Interface substitutions in a minibinder against a PemK-like protein

The starting design is a 79-residue minibinder that lays its third strand along a strand of its target, a PemK-like family protein from Carnobacterium. Its first helix, other strands and connecting loops meet the surrounding surface. All structures and binding effects described here are computed predictions and should not be taken as experimental results.

Target sequence: MQNNLSLPNEEIIYRGDIYLGKEGAKFWQRPVVVLQNQTLNNLLNTVVVLPLSNLIPRKILATQFILTPKETGLTTVQLLDLAKIVSIPKADLDQRVGTLSPEILKQINTGLSFLTGIAEESEFERQIEQTFRYLYLKEVPYFEDLDHEFKDVTRQTPKNAIRNLSSYATAFLNSRGGSIYYGIDDDGRVTGFKAQRSELDELKKDMYSILETIEPKISGDNYLIRFHEVYLNEEELFPDMYVLEVVVPNRSRLNEVFFDHGSDVYLKLDGIRKKLKGSEIVDFILRKKMP

Starting binder sequence: SRRRRLRYASLRPLAGARIFKVVMIFEDDDGRRYESSFYILLASSSGSPRANRQRALEAVREILGPEEYRIFLRLLRSR

Here is the predicted structure of the unmutated complex.
């Protein structure tokens, strides 16, 4: 609309802003997140938004997200339902009450790719995991427990460090699966290891060879080997620095007992790997078959 | 149909404990089970992974209310 008279400047709306709706509008005094591309925010008289709700249904669906007051600036937990994306008149926006961080918007973007069919559900969590980074000397979100094992590589080569892979993998196979991390210290801090791309390829081949020493054999594609890039900060890559993760499947629901090098049985306990001896092996087998 | 029992609970960190996946399985009075699962999104500036886990738990408490939350915690510990 063009007007030769000077009009009051409207507040510039930004992607990620949270507005309440005006009286009489569809979202009167309900928060909506501005999702529309910033160029279109400046051009259109409509705006694409995601409504928030403090009314939490008894059944929450996997595509619905929860935001806390710290993220939104609101006072209660909010449900963000990606499926309720909607275009409303820009004039329906009243008071800005908060703003979502770029990090939250990135997570929402990943969810929208799933919602719109650009990405498959199987990729959703993988993509979400990739939106966060292993930061040098910062804590990871895991502890050494039943599901996680940390190995510091700073005082050895990566090739030497992975020599224990089969015993830890056997322990996880005999327990409930989990991940082994090479490049994280005992305090849970990212220390990483230096490697060239050709060394990474060689390590991967070596790791699959080591895993083949476990009996009974399972196909190598049951394991997942990931090289995570290490960053100095959220934006700056630490060149050639990696954390290696080996994901071991959960086989606990099967009637299987796994042996390292044909003879050794390990269990994963909270924070440790335990080698079973003699009668302990027999007892473990009997317990597994008894109920 | 208004009563339910929480039978399974999990709280799994993702993306440096900036996202938590919650999975719950409820059982109706009829004995039928249904799943409620969702993601809690937290900002990276919100603190350590331990602090973020506590914030995720507080969100679950607000969603469930104090009685069901106590059961949620019990189920998390028994895993």
């Amino acid at each position: 609309m063009q007007n030769n008279l000077s009009l009051p400047n409207e507040e510039i709306i930004y992607r990620g802003d949270i507005y309440l709706g005006k009286e009489g509008a569809k979202f009167w005094q309900r928060p909506v997140v501005v999702l529309q591309n910033q160029t279109l925010n400046n051009l259109l008289n409509t705006v694409v938004v995601l409504p928030l709700s403090n009314l939490i249904p008894r059944k929450i669906l996997a595509t619905q997200f929860i935001l806390t007051p710290k993220e939104t600036g609101l006072t209660t937990v909010q449900l963000l339902d990606l499926a309720k994306i909607v275009s409303i008149p820009k004039a329906d926006l009243d008071q800005r009450v908060g703003t979502l961080s770029p990090e939250i918007l990135k997570q929402i973007n990943t969810g929208l790719s799933f919602l719109t069919g650009i990405a498959e559900e199987s990729e959703f969590e993988r993509q979400i995991e990739q939106t966060f980074r292993y930061l040098y000397l910062k804590e990871v979100p895991y502890f050494e427990d039943l599901d996680h094992e940390f190995k510091d590589v700073t005082r050895q080569t990566p090739k030497n460090a992975i020599r224990n892979l089969s015993s830890y993998a056997t322990a996880f196979l005999n327990s409930r699966g989990g991940s082994i991390y090479y490049g994280i210290d005992d305090d849970g801090r990212v220390t990483g290891f230096k490697a060239q791309r050709s060394e990474l390829d060689e390590l991967k081949k070596d790791m699959y060879s080591i895993l083949e020493t476990i009996e009974p054999k399972i196909s190598g594609d049951n394991y997942l080997i990931r090289f995570h890039e290490v960053y100095l900060n959220e934006e700056e890559l630490f060149p050639d620095m990696y954390v290696l993760e080996v994901v071991v499947p959960n086989r606990s629901r099967l009637n299987e007992v796994f042996f390292d090098h044909g003879s050794d049985v390990y269990l994963k306990l909270d924070g440790i790997r335990k080698k079973l001896k003699g009668s302990e092996i027999v007892d473990f087998i009997l317990r597994k078959k008894m109920p | 149909s208004r009563r339910r029992r929480l039978r399974y609970a999990s709280l799994r960190p993702l993306a440096g404990a900036r996202i938590f996946k919650v999975v719950m399985i409820f059982e109706d009075d009829d004995g039928r089970r249904y799943e409620s699962s969702f993601y809690i999104l937290l900002a990276s500036s919100s603190g350590s992974p331990r602090a973020n886990r506590q914030r995720a738990l507080e969100a679950v408490r607000e969603i469930l209310g104090p009685e069901e939350y106590r059961i949620f915690l019990r189920l998390l510990r028994s895993r």

Binder residues Y39 and L41 form backbone hydrogen bonds with target I66, while the binder's F38, I40 and I63 gather around its side chain. Farther out, binder R12 and K21 form salt bridges with target E125, and binder R55 pairs with target E71. Below, residues belong to the binder unless assigned to the target. Each mutant is built on and compared with the incumbent, the best design so far.

With L41A in place, the binder is predicted to bind the target worse. L41, on the third strand, rests against target F65, L67 and Q107, and the alanine mutant cannot be placed on the target with confidence. A methyl group is probably too small to cover this largely nonpolar patch, and leucine stays.

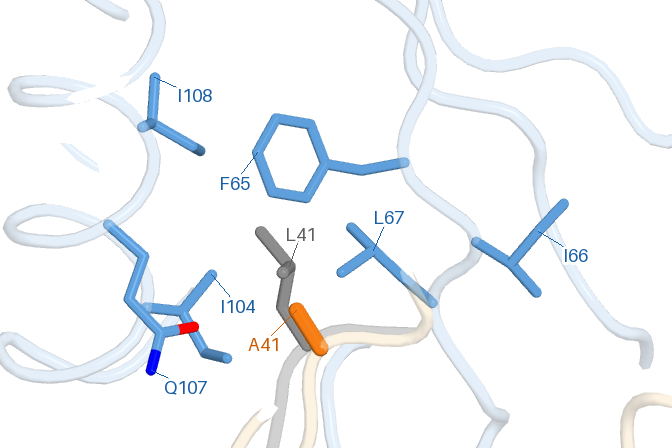
L41A near target F65, I66, L67 and Q107, with the old side chain in gray, the new one in orange and target residues in blue. Dashes in these pictures mark polar contacts in a single prediction; the text follows the consensus of the predictions, so the two can differ.

If I63L were made, predicted binding would be about the same. From the first helix, either side chain reaches target I56 and I66, although neighbouring E62 loses its packing against target T76 in the mutant. The site seems to accept either shape of aliphatic side chain, and the incumbent is kept.

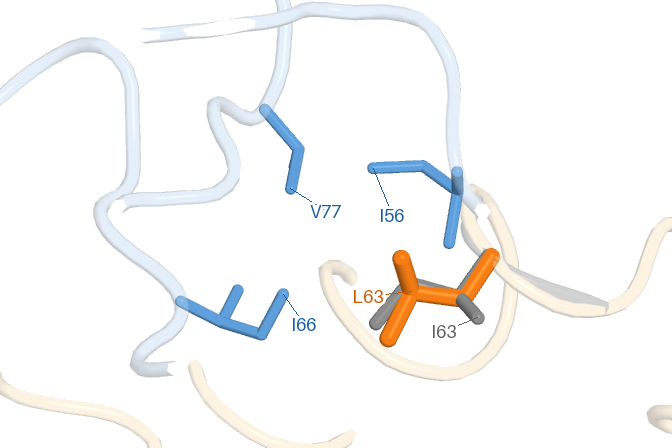
I63L beside target I56, I66 and V77, with the old binder laid onto the new pose.

The A43G mutant shows improved binding in the model. This loop residue, just past the third strand, makes a backbone hydrogen bond to target E71 both before and after, so the contacts do not explain the gain. Glycine may let the loop adopt a more comfortable conformation. The mutant becomes the incumbent.

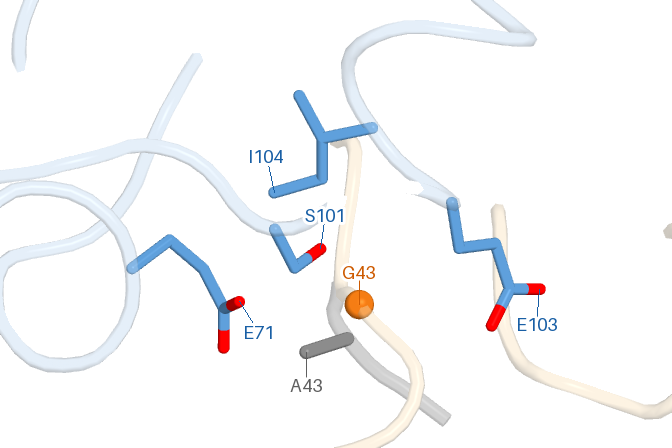
A43G near target E71, S101, E103 and I104, with the old binder laid onto the new pose.

S44Y is expected to leave the strength of the complex essentially unchanged. In the same loop, serine touches target E103 and hydrogen-bonds to it through the backbone, whereas tyrosine keeps only the packing. G43 also loses its bond to target E71, while S36 gains one to the backbone of target R58. These changes may roughly cancel, and serine is retained.

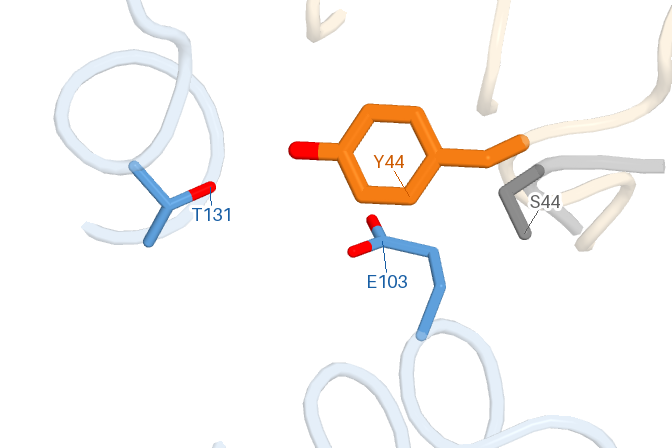
S44Y near target E103 and T131, with the old binder laid onto the new pose.

For F38E, the predicted effect on binding is strongly unfavorable. F38 lies on the third strand against target I60 and I66, and with glutamate there the model finds no reliable arrangement of the complex. The likely cause is the loss of an aromatic surface together with the cost of burying a charge between isoleucines. The substitution is discarded.

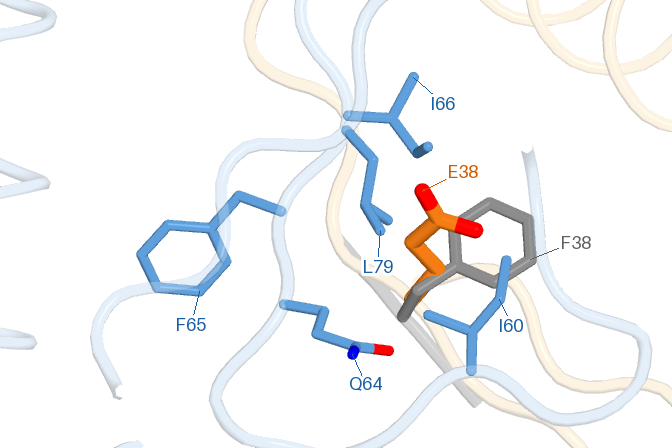
F38E among target I60, F65, I66 and L79, with the mutant laid onto the earlier design's pose.

As a variant of the incumbent, A15N is predicted to be a stronger binder. In the loop after the first strand, the alanine backbone bonds to target E129, whereas the asparagine backbone pairs with that of target Q130. Nearby, R12 moves its salt bridge from target E125 to E129, P13 meets target F132 and K21 leans on target E129, while R18 lets go of target E103. The gain may come from this wider rearrangement, and A15N is carried forward.

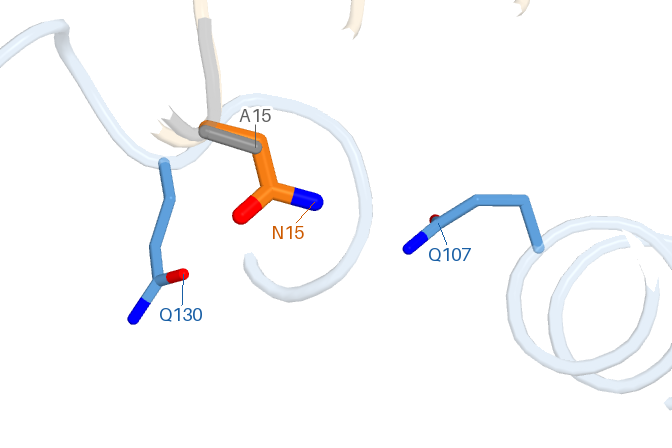
A15N near target Q107 and Q130, with the old binder laid onto the new pose.

With N15I+G43S in place, the binder is predicted to bind about as well as before. Both loop positions keep their backbone bonds, while isoleucine adds packing against target Q130 and serine adds a side-chain hydrogen bond to target E71. Elsewhere, R18 and L42 gain contacts, but S44 and S48 lose some. The separate effects of the substitutions cannot be told apart, and neither is adopted.

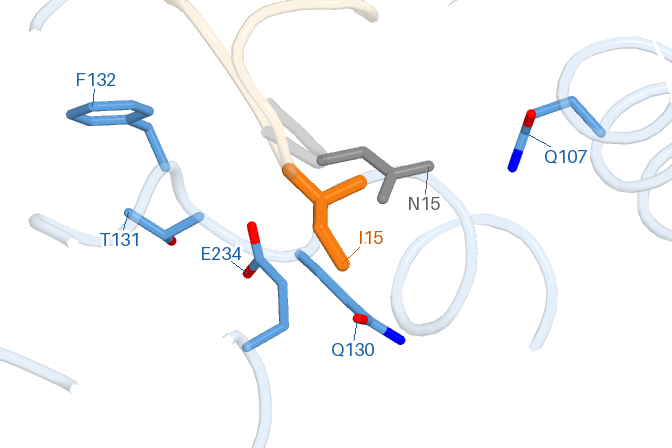
N15I near target Q107, Q130, F132 and E234.

If N15E were made, binding would be expected to suffer. Glutamate only grazes target Q130 and the backbone bond disappears, as does the packing of P13 on target F132 and of K21 on target E129. A negative charge may be poorly suited to a loop lying near target E129 and E234. Asparagine stays.

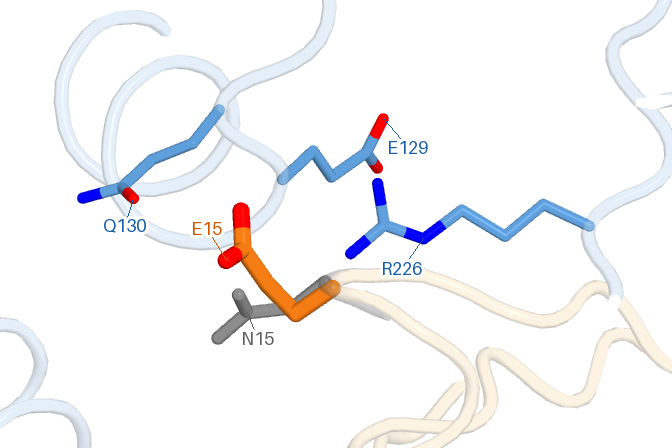
N15E near target E129, Q130 and R226, with the old binder laid onto the new pose.

The G16Q mutant shows improved predicted binding. Glycine at this next loop position scarcely reaches target F132 and E234. Glutamine hydrogen-bonds to the backbone of target R133 and lies against both that residue and target E234, while R18 gains a salt bridge to target E234 and packing against target E103. A long, neutral polar side chain appears to span a gap that glycine leaves open. G16Q joins the incumbent.

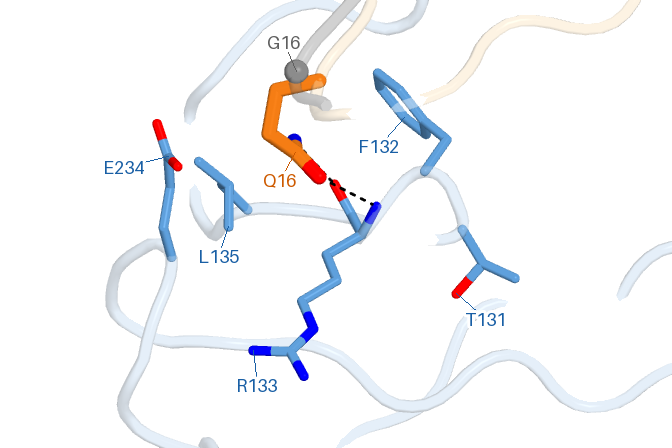
G16Q beside target F132, R133, L135 and E234.

R2S+S36N is expected to strengthen the complex. Near the amino terminus, R2 presses against the like-charged target R58, whereas serine makes no lasting contact. On the third strand, S36 only brushes the target loop from R58 to I60, but asparagine hydrogen-bonds to the backbone of target R58 and I60 and rests on target K59. The E35 backbone also gains a bond to target K59. Reduced repulsion, the new bonds or both could be responsible, and the substitutions are carried forward together.

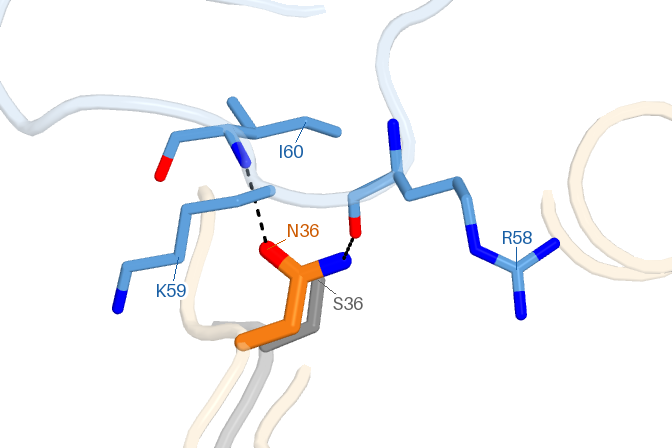
S36N beside target R58, K59 and I60.

For the reversion N15A, the computed effect on binding is unfavorable. Alanine preserves the backbone bond with target Q130, so the contacts offer no explanation. The result does agree with the earlier preference for asparagine over alanine, which may reflect the conformation of the loop. N15 is kept.

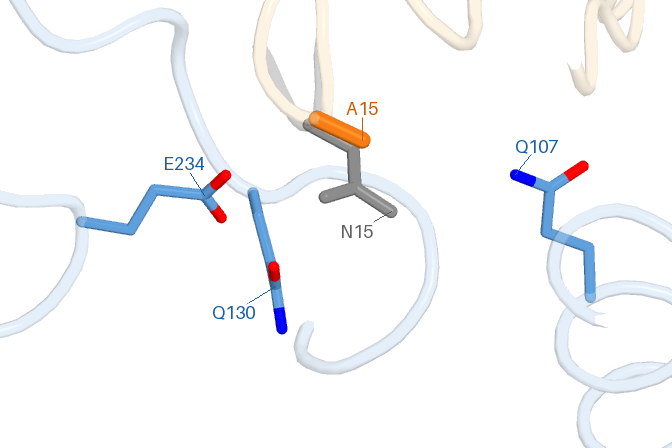
N15A near target Q107, Q130 and E234.

As a variant of the incumbent, I40V+P49K is predicted to be a far weaker binder. Valine still touches target I66 from the third strand, but lysine in the first helix gives up the packing of proline against target E139 and P141 and finds no stable partner. The binder shifts on the target, separating P13 from target F132 and P141 and breaking the bond between N15 and target Q130. The contacts cast suspicion on the loss of proline, although the smaller valine may contribute. Both substitutions are dropped.

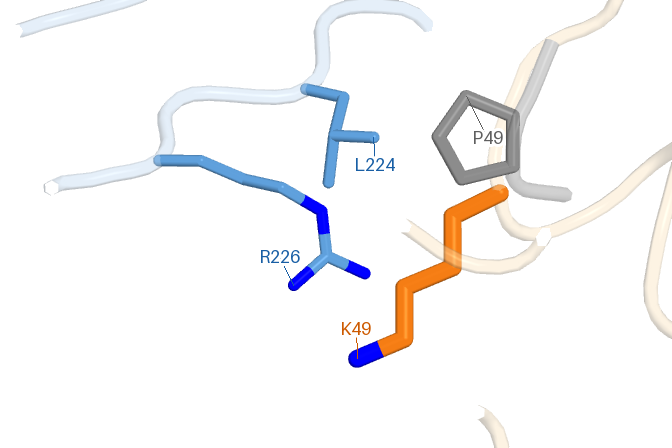
P49K with target L224 and R226, the old binder being laid onto the new pose.

With N15A+R18K in place, the binder is modelled as binding worse. Alanine again keeps the backbone bond to target Q130, and lysine on the second strand keeps the salt bridge to target E234, leaving the decline unexplained by contacts. Because N15A alone is already unfavorable, the result says little about lysine. The incumbent stands.

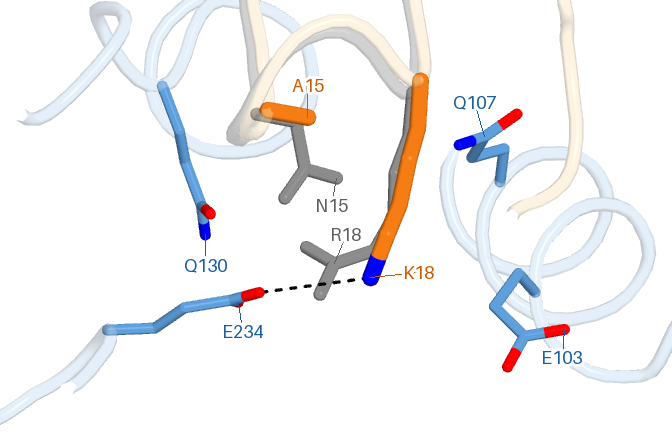
N15A+R18K near target E103, Q107, Q130 and E234.

If R50N were made, predicted binding would be compromised. From the first helix, R50 forms a salt bridge with target E139, lies along target P141, Y142 and F143, and hydrogen-bonds to the backbone of target D187. Asparagine holds none of these, presumably because it lacks both the reach and the charge. P13 and Q16 also lose their hold on target F132 and R133, respectively. Arginine is retained.

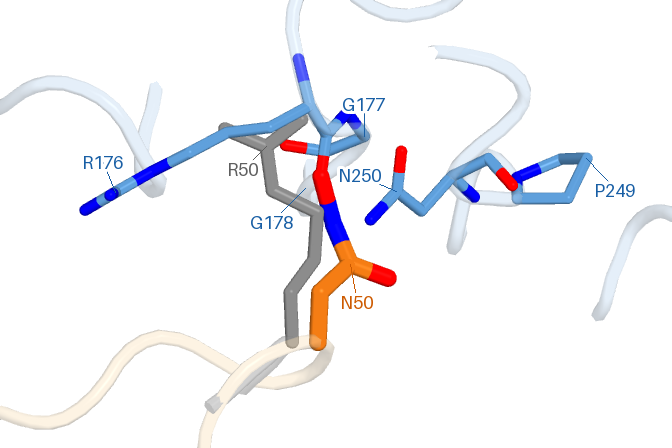
R50N with target R176, G177, P249 and N250, the old binder being laid onto the new pose.

The best design overall carries R2S+A15N+G16Q+S36N+A43G and is predicted to bind far better than the starting design, with a confidently modelled interface.

Final binder sequence: SSRRRLRYASLRPLNQARIFKVVMIFEDDDGRRYENSFYILLGSSSGSPRANRQRALEAVREILGPEEYRIFLRLLRSR

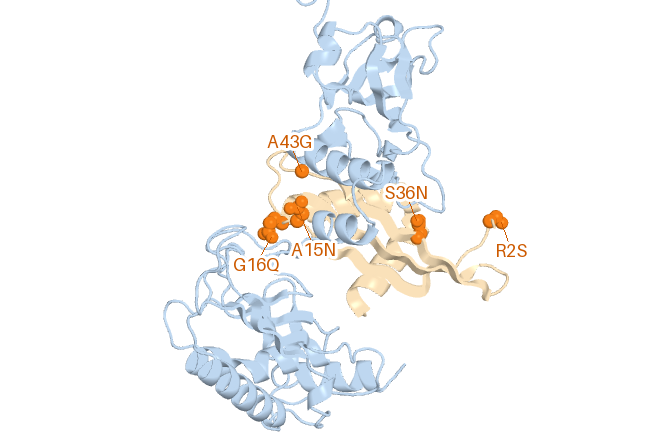
The final complex, with the target in pale blue, the binder in pale orange and the side chains that differ from the start as orange spheres.

For this target, the predictions favor a strand paired with target I66 and furnished with large hydrophobic side chains: F38 against target I60 and I66, and L41 against target F65 and L67. Y39 and I40 complete this core, though neither is varied alone, and nearby position 63 accepts isoleucine or leucine. The first helix supplies another anchor, where the long, positive R50 and probably the compact P49 engage the target loop from E139 to F143.

Around these anchors, the predictions favor neutral amides at positions 15 and 16, facing target Q130 and R133, and glycine over alanine at 43. They also favor asparagine at 36 combined with serine at 2, which bonds the binder to the target backbone while removing a positive charge near target R58. The changes to avoid are shortening L41 or R50, placing an acid at 38 or 15, returning 15 to alanine, and combining valine at 40 with lysine at 49.